User: A phenylalanine is the only aromatic residue in this site on a bacterial DUF3052 domain-containing protein. How does the starting nanobody meet the site?

Target: MAGYSGKSLGDKLGLKAGMKVYFKNLPEEVQKELKEHIKEIKIVKTVKGTLDYLHVFEKETKELKKQFPKLVENLAEKGMIWISWPKGSSKVPTDLNENIVREIGLELGIVDVKVCAVSEIWSGLKFYKRKK

Starting nanobody: QVQLQESGGGSVQAGGSLTLSCAASGYVFDLFIMGWFRQAPGKENEGVAAISSNGDRITYADSVKGRFTISRDNAKDTVYLRMNSLKPEDTAIYYCASLLGFTGGTYDVLYWGQGTQVTVSS

In silico complex, binder last:
């Protein structure tokens, strides 16, 4: 999955030491790849306050639409939201795809900036708040 | 501060039972796999049992299958090891651990507990 020395998954996702980070449904294979970053970040249990990095793994549009507004409400001005969904090739049932995830985020007033593979199973789309 | 605090160790006669507890604080307990490890005198550290974050996947070392039961209570941030039919060979320091994902038959340990002594006399 991550093939470059110096370019771990955590680096590609933009995780940095000291960030306040929320994860929902973080897959075990992704946890493994984030091992060194997990030791350096401040993982929080709930979506409250001002967070630097939020990453949710979802399979259903209905569930994503329910939670995404709260993620945006608690996103720091320079923070990022990653939404992950199963790849079409993964055989994991989902009604999500890149276009649906993008559309939901844009309707909430944030902008997508990057798509990448998070694992063999999961894709991710990164969002930031709009600059004023 | 991350802390894993074991309790419930002690001395017991062979055939007896003990239950170990490990209370976690300072991190998001219910995100991670939890496990128990042990180190007997003169032996390498070995995995005893592991339980997934939501409890739906459990593994045991062959030497304890059918005698030990791992469980967790995510509302109390606590993991347990119920040990029945104890043998002198089970004598060891037992450690709870917070684990990262599975790689090649092993777990990467994120945080270790302090350890609690279990002594089983014949």
């Amino acid at each position: 999955m991550a093939g470059y020395s110096g370019k771990s998954l955590g680096d590609k996702l933009g995780l940095k030491a000291g960030m306040k980070v929320y994860f929902k449904n973080l897959p075990e294979e992704v946890q493994k790849e984030l091992k060194e970053h997990i030791k350096e970040i401040k993982i929080v249990k709930t979506v409250k306050g001002t967070l630097d990095y939020l990453h949710v793994f979802e399979k259903e549009t209905k569930e994503l639409k329910k939670q995404f507004p709260k993620l945006v409400e608690n996103l720091a001005e320079k923070g990022m939201i990653w939404i992950s969904w199963p790849k079409g090739s993964s055989k994991v049932p989902t009604d999500l795809n890149e276009n649906i995830v993008r559309e939901i985020g844009l309707e909430l007033g944030i902008v997508d900036v990057k798509v990448c593979a998070v694992s063999e199973i999961w894709s991710g789309l990164k969002f930031y708040k709009r600059k004023k | 501060q991350v802390q894993l605090q074991e309790s419930g160790g002690g001395s017991v006669q062979a055939g007896g039972s003990l239950t170990l507890s490990c209370a976690a604080s300072g991190y998001v307990f219910d995100l991670f796999i939890m496990g128990w490890f042990r180190q007997a005198p003169g032996k390498e550290n070995e995995g005893v049992a592991a339980i997934s974050s939501n409890g739906d996947r459990i593994t045991y070392a062959d030497s304890v299958k059918g005698r030990f039961t791992i469980s967790r209570d995510n509302a109390k941030d606590t993991v347990y090891l119920r040990m029945n039919s104890l043998k002198p060979e089970d004598t060891a320091i037992y450690y709870c651990a917070s684990l990262l994902g599975f790689t090649g038959g092993t777990y990467d340990v994120l945080y270790w507990g302090q350890g609690t002594q279990v002594t089983v006399s014949s």

Model: Nothing here is measured in a lab: structures and outcomes alike come from computation. Numbering is sequential along each chain.

In the binder's CDR1 loop, L31 rests against target F23 and I43, V28 lies along target I43, V44 and K45, and F32 meets target Q31 and I38. In CDR3, L100 and D108 reach target K35, while L110 touches target I38 and K39.

User: What happens with I33A, in CDR1?

Model: I33A is predicted to be advantageous and becomes the running best. The isoleucine lies against target E28, which alanine hardly reaches, and binder T103 gains a hydrogen bond to that glutamate. Removing a hydrophobic neighbor may free the carboxylate for a polar partner.

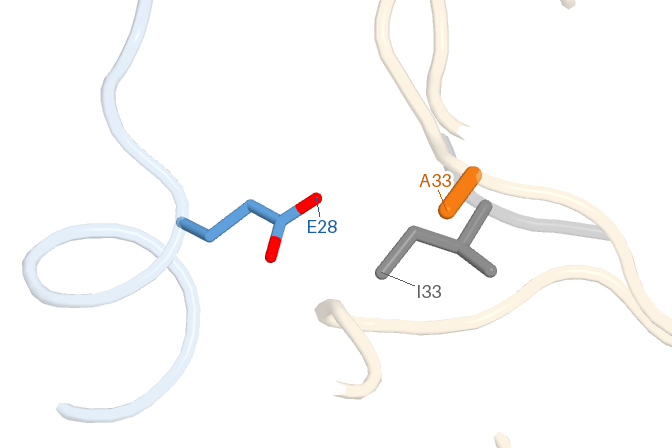
I33A beside target E28, with the old side chain gray, the new one orange and target residues blue. Each close-up shows one of several predicted models, with close polar atoms joined by dashes; the text counts only contacts that most of the models share.

User: And S53K, in CDR2?

Model: The calculation strongly disfavors this candidate, so it is dropped. Serine has no lasting target contact, whereas lysine hydrogen-bonds to the backbone of target L26. Binder L31 also reaches L26 but loses its backbone hydrogen bond to target Q31, suggesting that the lysine unsettles CDR1 here.

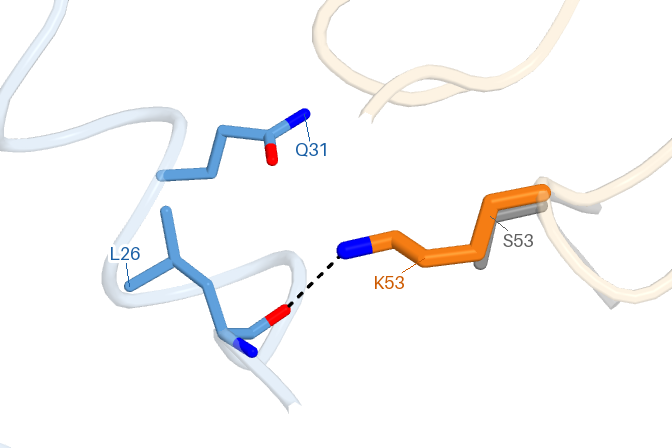
S53K with target L26 and Q31.

User: What about L31F, S53K and L100V together?

Model: The combination is favored, and all three changes carry forward. Binder F31 keeps leucine's contacts with target F23 and I43 and its backbone bond to Q31, while also pressing against L26, Q31 and I38. The ring plausibly fills this largely hydrophobic patch better. Binder K53 only grazes the target, and V100 touches the same residues as the leucine it replaces. No single change can take the credit.

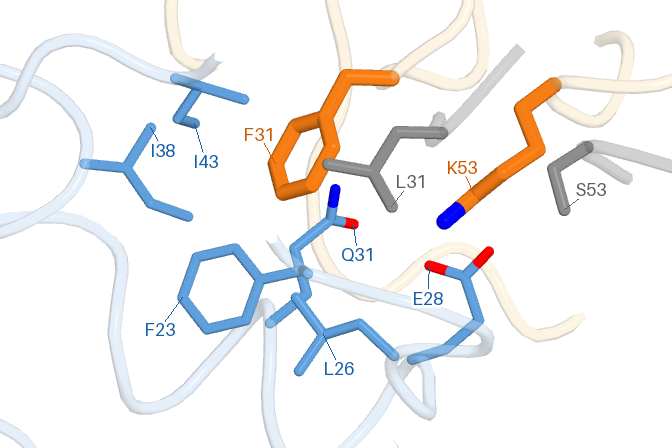
L31F and S53K with target F23, L26, E28, Q31, I38 and I43.

User: How does D108E, in CDR3, fare?

Model: It is predicted to be tolerated, with no real difference, so D108 stays. Aspartate sits against target K32 and K35, and the longer glutamate forms salt bridges with both. Such pairs may earn little when water competes for the charges.

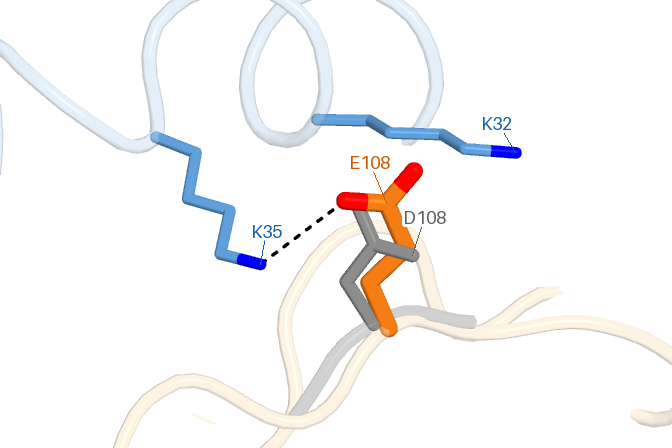
D108E with target K32 and K35.

User: Suppose CDR3 takes G101Y and L110M.

Model: That pair is predicted to be advantageous, giving a new running best. Glycine offers a backbone hydrogen bond to target Q31; tyrosine instead lies across the helical residues Q31, K32 and K35, whose long aliphatic stretches can support a ring. At binder position 110, methionine keeps target K39 but lets go of K35. Binder K53 also gains hydrogen bonds to target Q31 and the L26 backbone. Either change could be responsible.

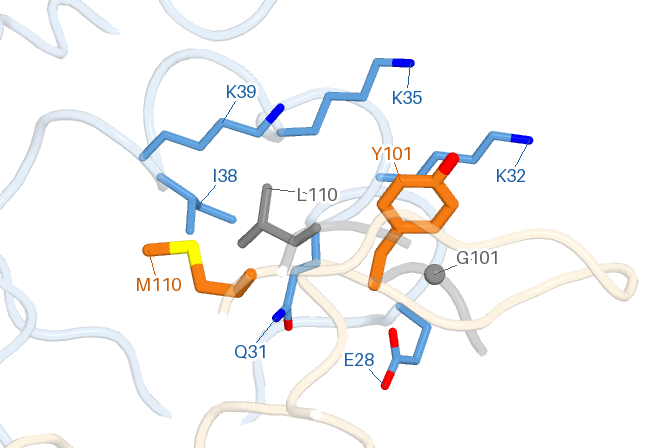
G101Y and L110M with target E28, Q31, K32, K35, I38 and K39.

User: What does F31V do?

Model: It is predicted to be very damaging and is discarded. Valine retains target I43 and the backbone bond to Q31, but loses the ring's contacts with F23, L26 and I38. Being hydrophobic is apparently not enough without the reach.

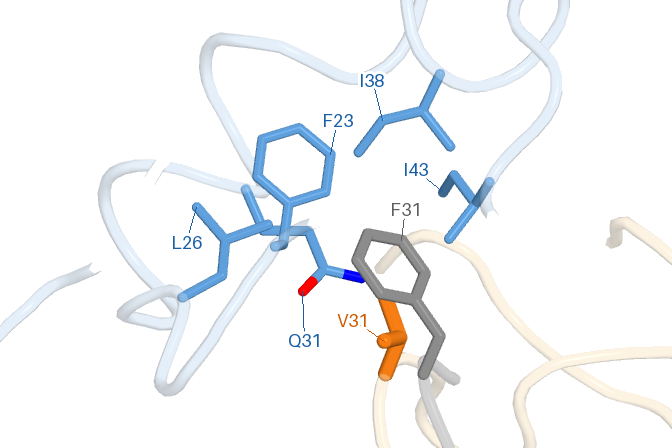
F31V with target F23, L26, Q31, I38 and I43.

User: And D30E with F31T?

Model: This candidate is heavily disfavored, and neither change is kept. Binder E30 preserves aspartate's salt bridge to target K45 and leans against that lysine. Small, polar threonine keeps only the backbone bond to target Q31, so the lost ring packing is the likelier cause.

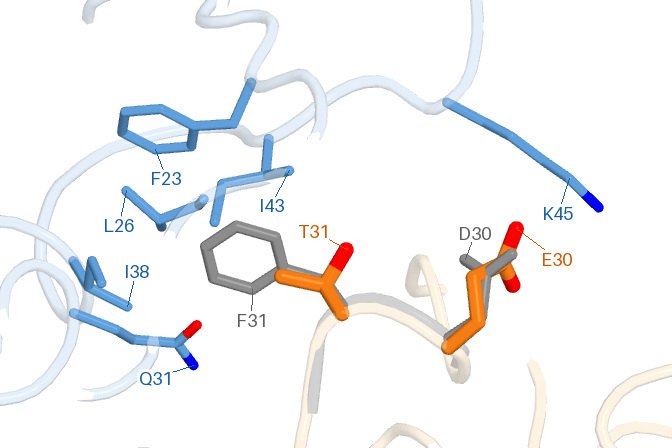
F31T and D30E with target F23, L26, Q31, I38, I43 and K45.

User: What if F31L and K53S restore two starting residues?

Model: The calculation disfavors this by a wide margin, leaving the running best in place. Leucine touches only target L26 and I43, and serine gives up lysine's hydrogen bonds. Binder V100 also loses its backbone bond to target Q31. Positions 31 and 53 may support each other, since both address target L26 and Q31.

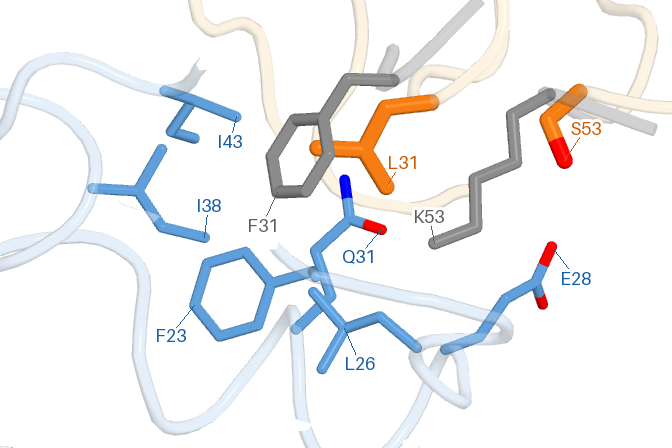
F31L and K53S with target F23, L26, E28, Q31, I38 and I43.

User: How about Y101M?

Model: Y101M is predicted to be highly damaging, so tyrosine stays. Methionine touches target E28 and K32 in place of Q31, K32 and K35, and neighboring binder V100 loses target I38 and its backbone bond to Q31. A flexible chain may brace this loop less well than a flat ring.

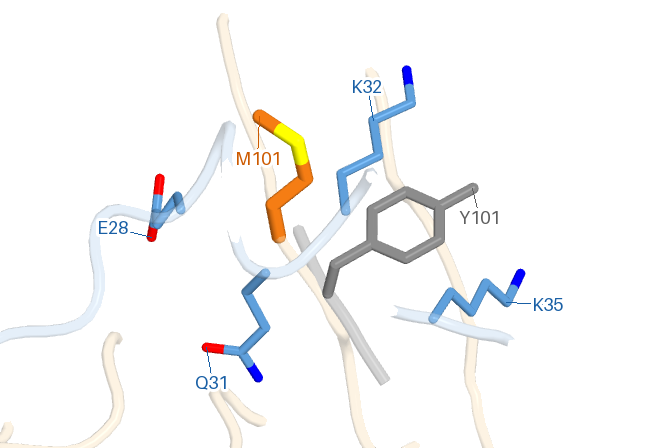
Y101M with target E28, Q31, K32 and K35.

User: What comes of V28I plus V100D?

Model: The pair is strongly disfavored and set aside. In the running best, binder V28 lies along target I43, V44 and K45, and V100 against target K35 and I38. The candidate cannot be placed reliably, so there are no new contacts to read. A charge beside I38 could be costly, but that is conjecture.

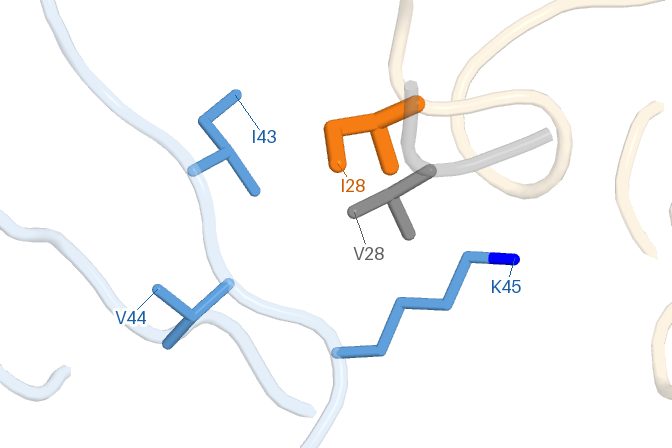
V28I with target I43, V44 and K45.

User: And T103L with D108E, both in CDR3?

Model: Together they are favored by the calculation and join the running best. Threonine touches target K32, whereas leucine settles against E28 and E29. Binder E108 keeps the salt bridge to target K35 and adds one to K39, despite approaching the like-charged E36. Binder K53 also gains a salt bridge to target E28. D108E alone is neutral in an earlier background, so the benefit may come from the leucine or the combination.

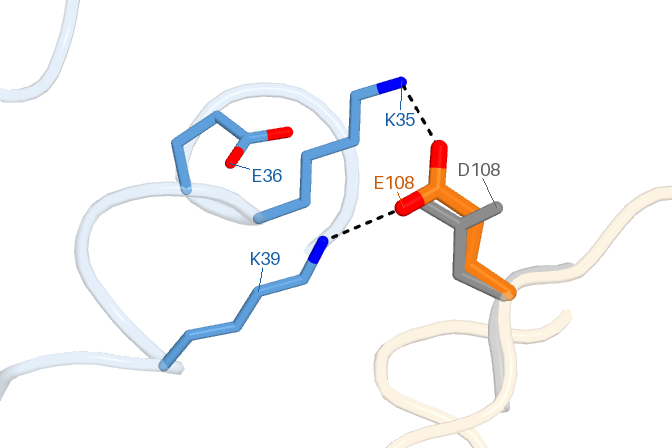
D108E with target K35, E36 and K39.

User: What is the outcome for F31N?

Model: It is predicted to be severely damaging and is not adopted. No dependable binding arrangement emerges. Presumably a small polar amide cannot replace the ring among target F23, L26, I38 and I43.

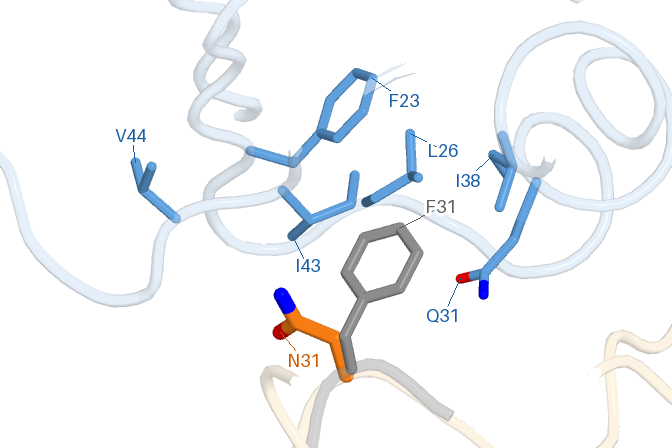
F31N, laid onto the earlier design's pose, with target F23, L26, Q31, I38, I43 and V44.

User: Consider F31L, Y101W and M110G.

Model: The calculation sharply disfavors the trio, and none carries forward. It shrinks the side chain facing target F23, enlarges the ring on the target helix and removes the side chain touching target K39. The modelled complex is too uncertain to apportion blame, so tryptophan itself remains an open question.

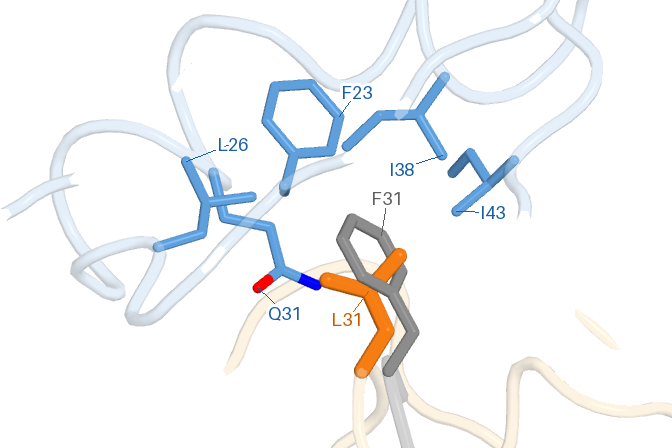
F31L with target F23, L26, Q31, I38 and I43.

User: What about F31L with F32A?

Model: This is predicted to be very damaging too, and both phenylalanines stay. In the running best, each of these binder rings touches target I38. Shrinking both probably strips away too much hydrophobic surface, though no trustworthy placement is available to show it.

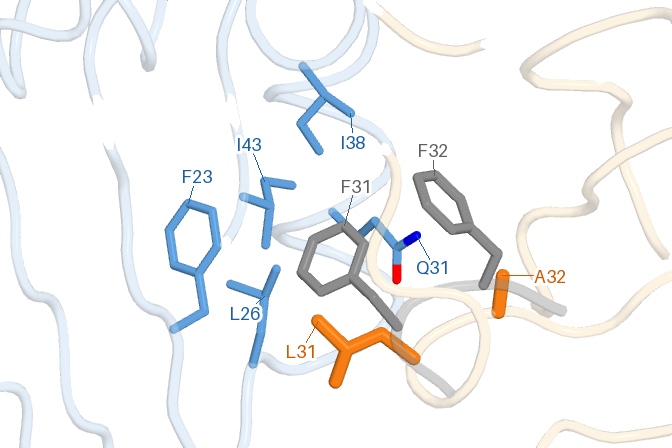
F31L and F32A with target F23, L26, Q31, I38 and I43.

User: And V100L with Y101G?

Model: Returning to these starting residues is strongly disfavored, so the running best holds. Leucine touches target Q31 and K35 but lacks valine's backbone bond and its contact with I38. Glycine merely brushes target E28 and K32. Salt bridges from binder K53 to target E28 and binder E108 to target K39 vanish, although binder R57 picks up E28. As with Y101M, losing the ring may matter most.

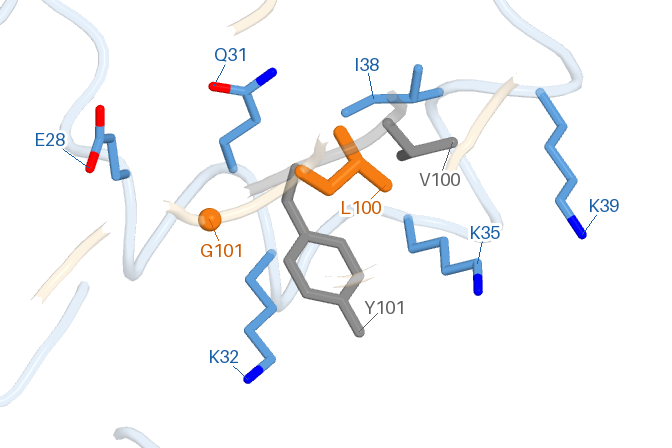
V100L and Y101G with target E28, Q31, K32, K35, I38 and K39.

User: How does K53S fare alone?

Model: It is predicted to be damaging, though less severely, and lysine is retained. Serine loses the salt bridge to target E28 and the hydrogen bonds to Q31 and the L26 backbone, while binder F31 loses its backbone bond to target Q31. Lysine thus helps here yet hurts in the earlier leucine-bearing design, which suggests that its value depends on its neighbors.

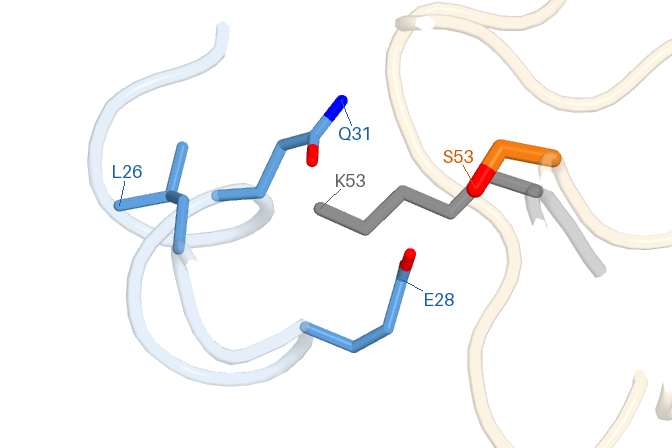
K53S with target L26, E28 and Q31.

User: What about D30E with E108D?

Model: The exchange is predicted to be tolerated but brings no gain, so it is not kept. Binder E30 still pairs with target K45. Binder D108 holds its bridge to target K35, giving up the bridge to K39 but also the closeness to E36. The lost attraction and relieved repulsion may cancel.

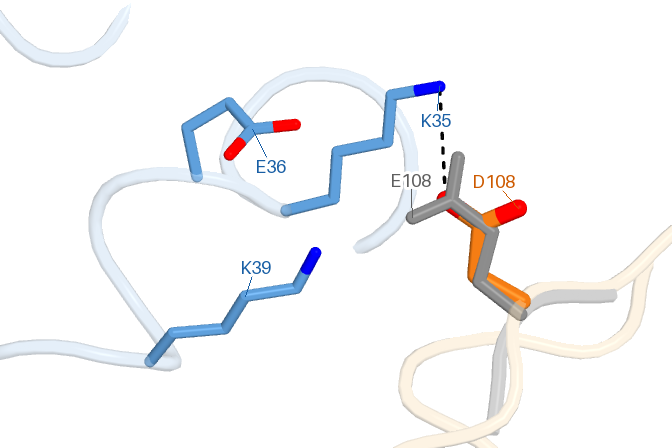
E108D with target K35, E36 and K39.

User: Which design is best overall?

Model: The calculation favors the one carrying L31F, I33A, S53K, L100V, G101Y, T103L, D108E and L110M. It stands far above the start, with a confidently predicted interface.

Its sequence: QVQLQESGGGSVQAGGSLTLSCAASGYVFDFFAMGWFRQAPGKENEGVAAISKNGDRITYADSVKGRFTISRDNAKDTVYLRMNSLKPEDTAIYYCASLVYFLGGTYEVMYWGQGTQVTVSS

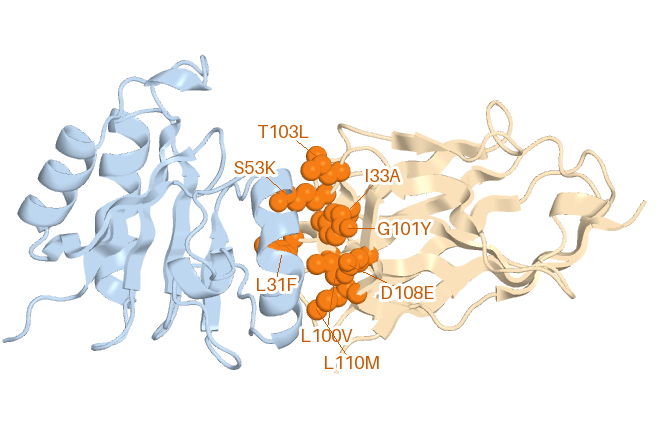
The whole final complex, with the target pale blue, the binder pale orange and side chains that differ from the start as orange spheres.

User: So what does this target want from a binder?

Model: The predictions favor two aromatic anchors: phenylalanine at binder position 31, spanning target F23, L26, I38 and I43, and tyrosine at 101, across target Q31, K32 and K35. With these present, they favor lysine at 53, reaching target L26, E28 and Q31, and the small alanine at 33 is favored from the outset.

The preferred design surrounds this core with hydrophobic binder residues V28, F32, V100, L103 and M110, whose separate contributions are unresolved. Acids at binder positions 30 and 108 meet target lysines, and either aspartate or glutamate appears acceptable.

The predictions argue against smaller or polar side chains at 31, against giving up the ring at 101 and, more tentatively, against a charge at 100 or an alanine at 32. They also caution against assuming that a new hydrogen bond or salt bridge helps regardless of its surroundings.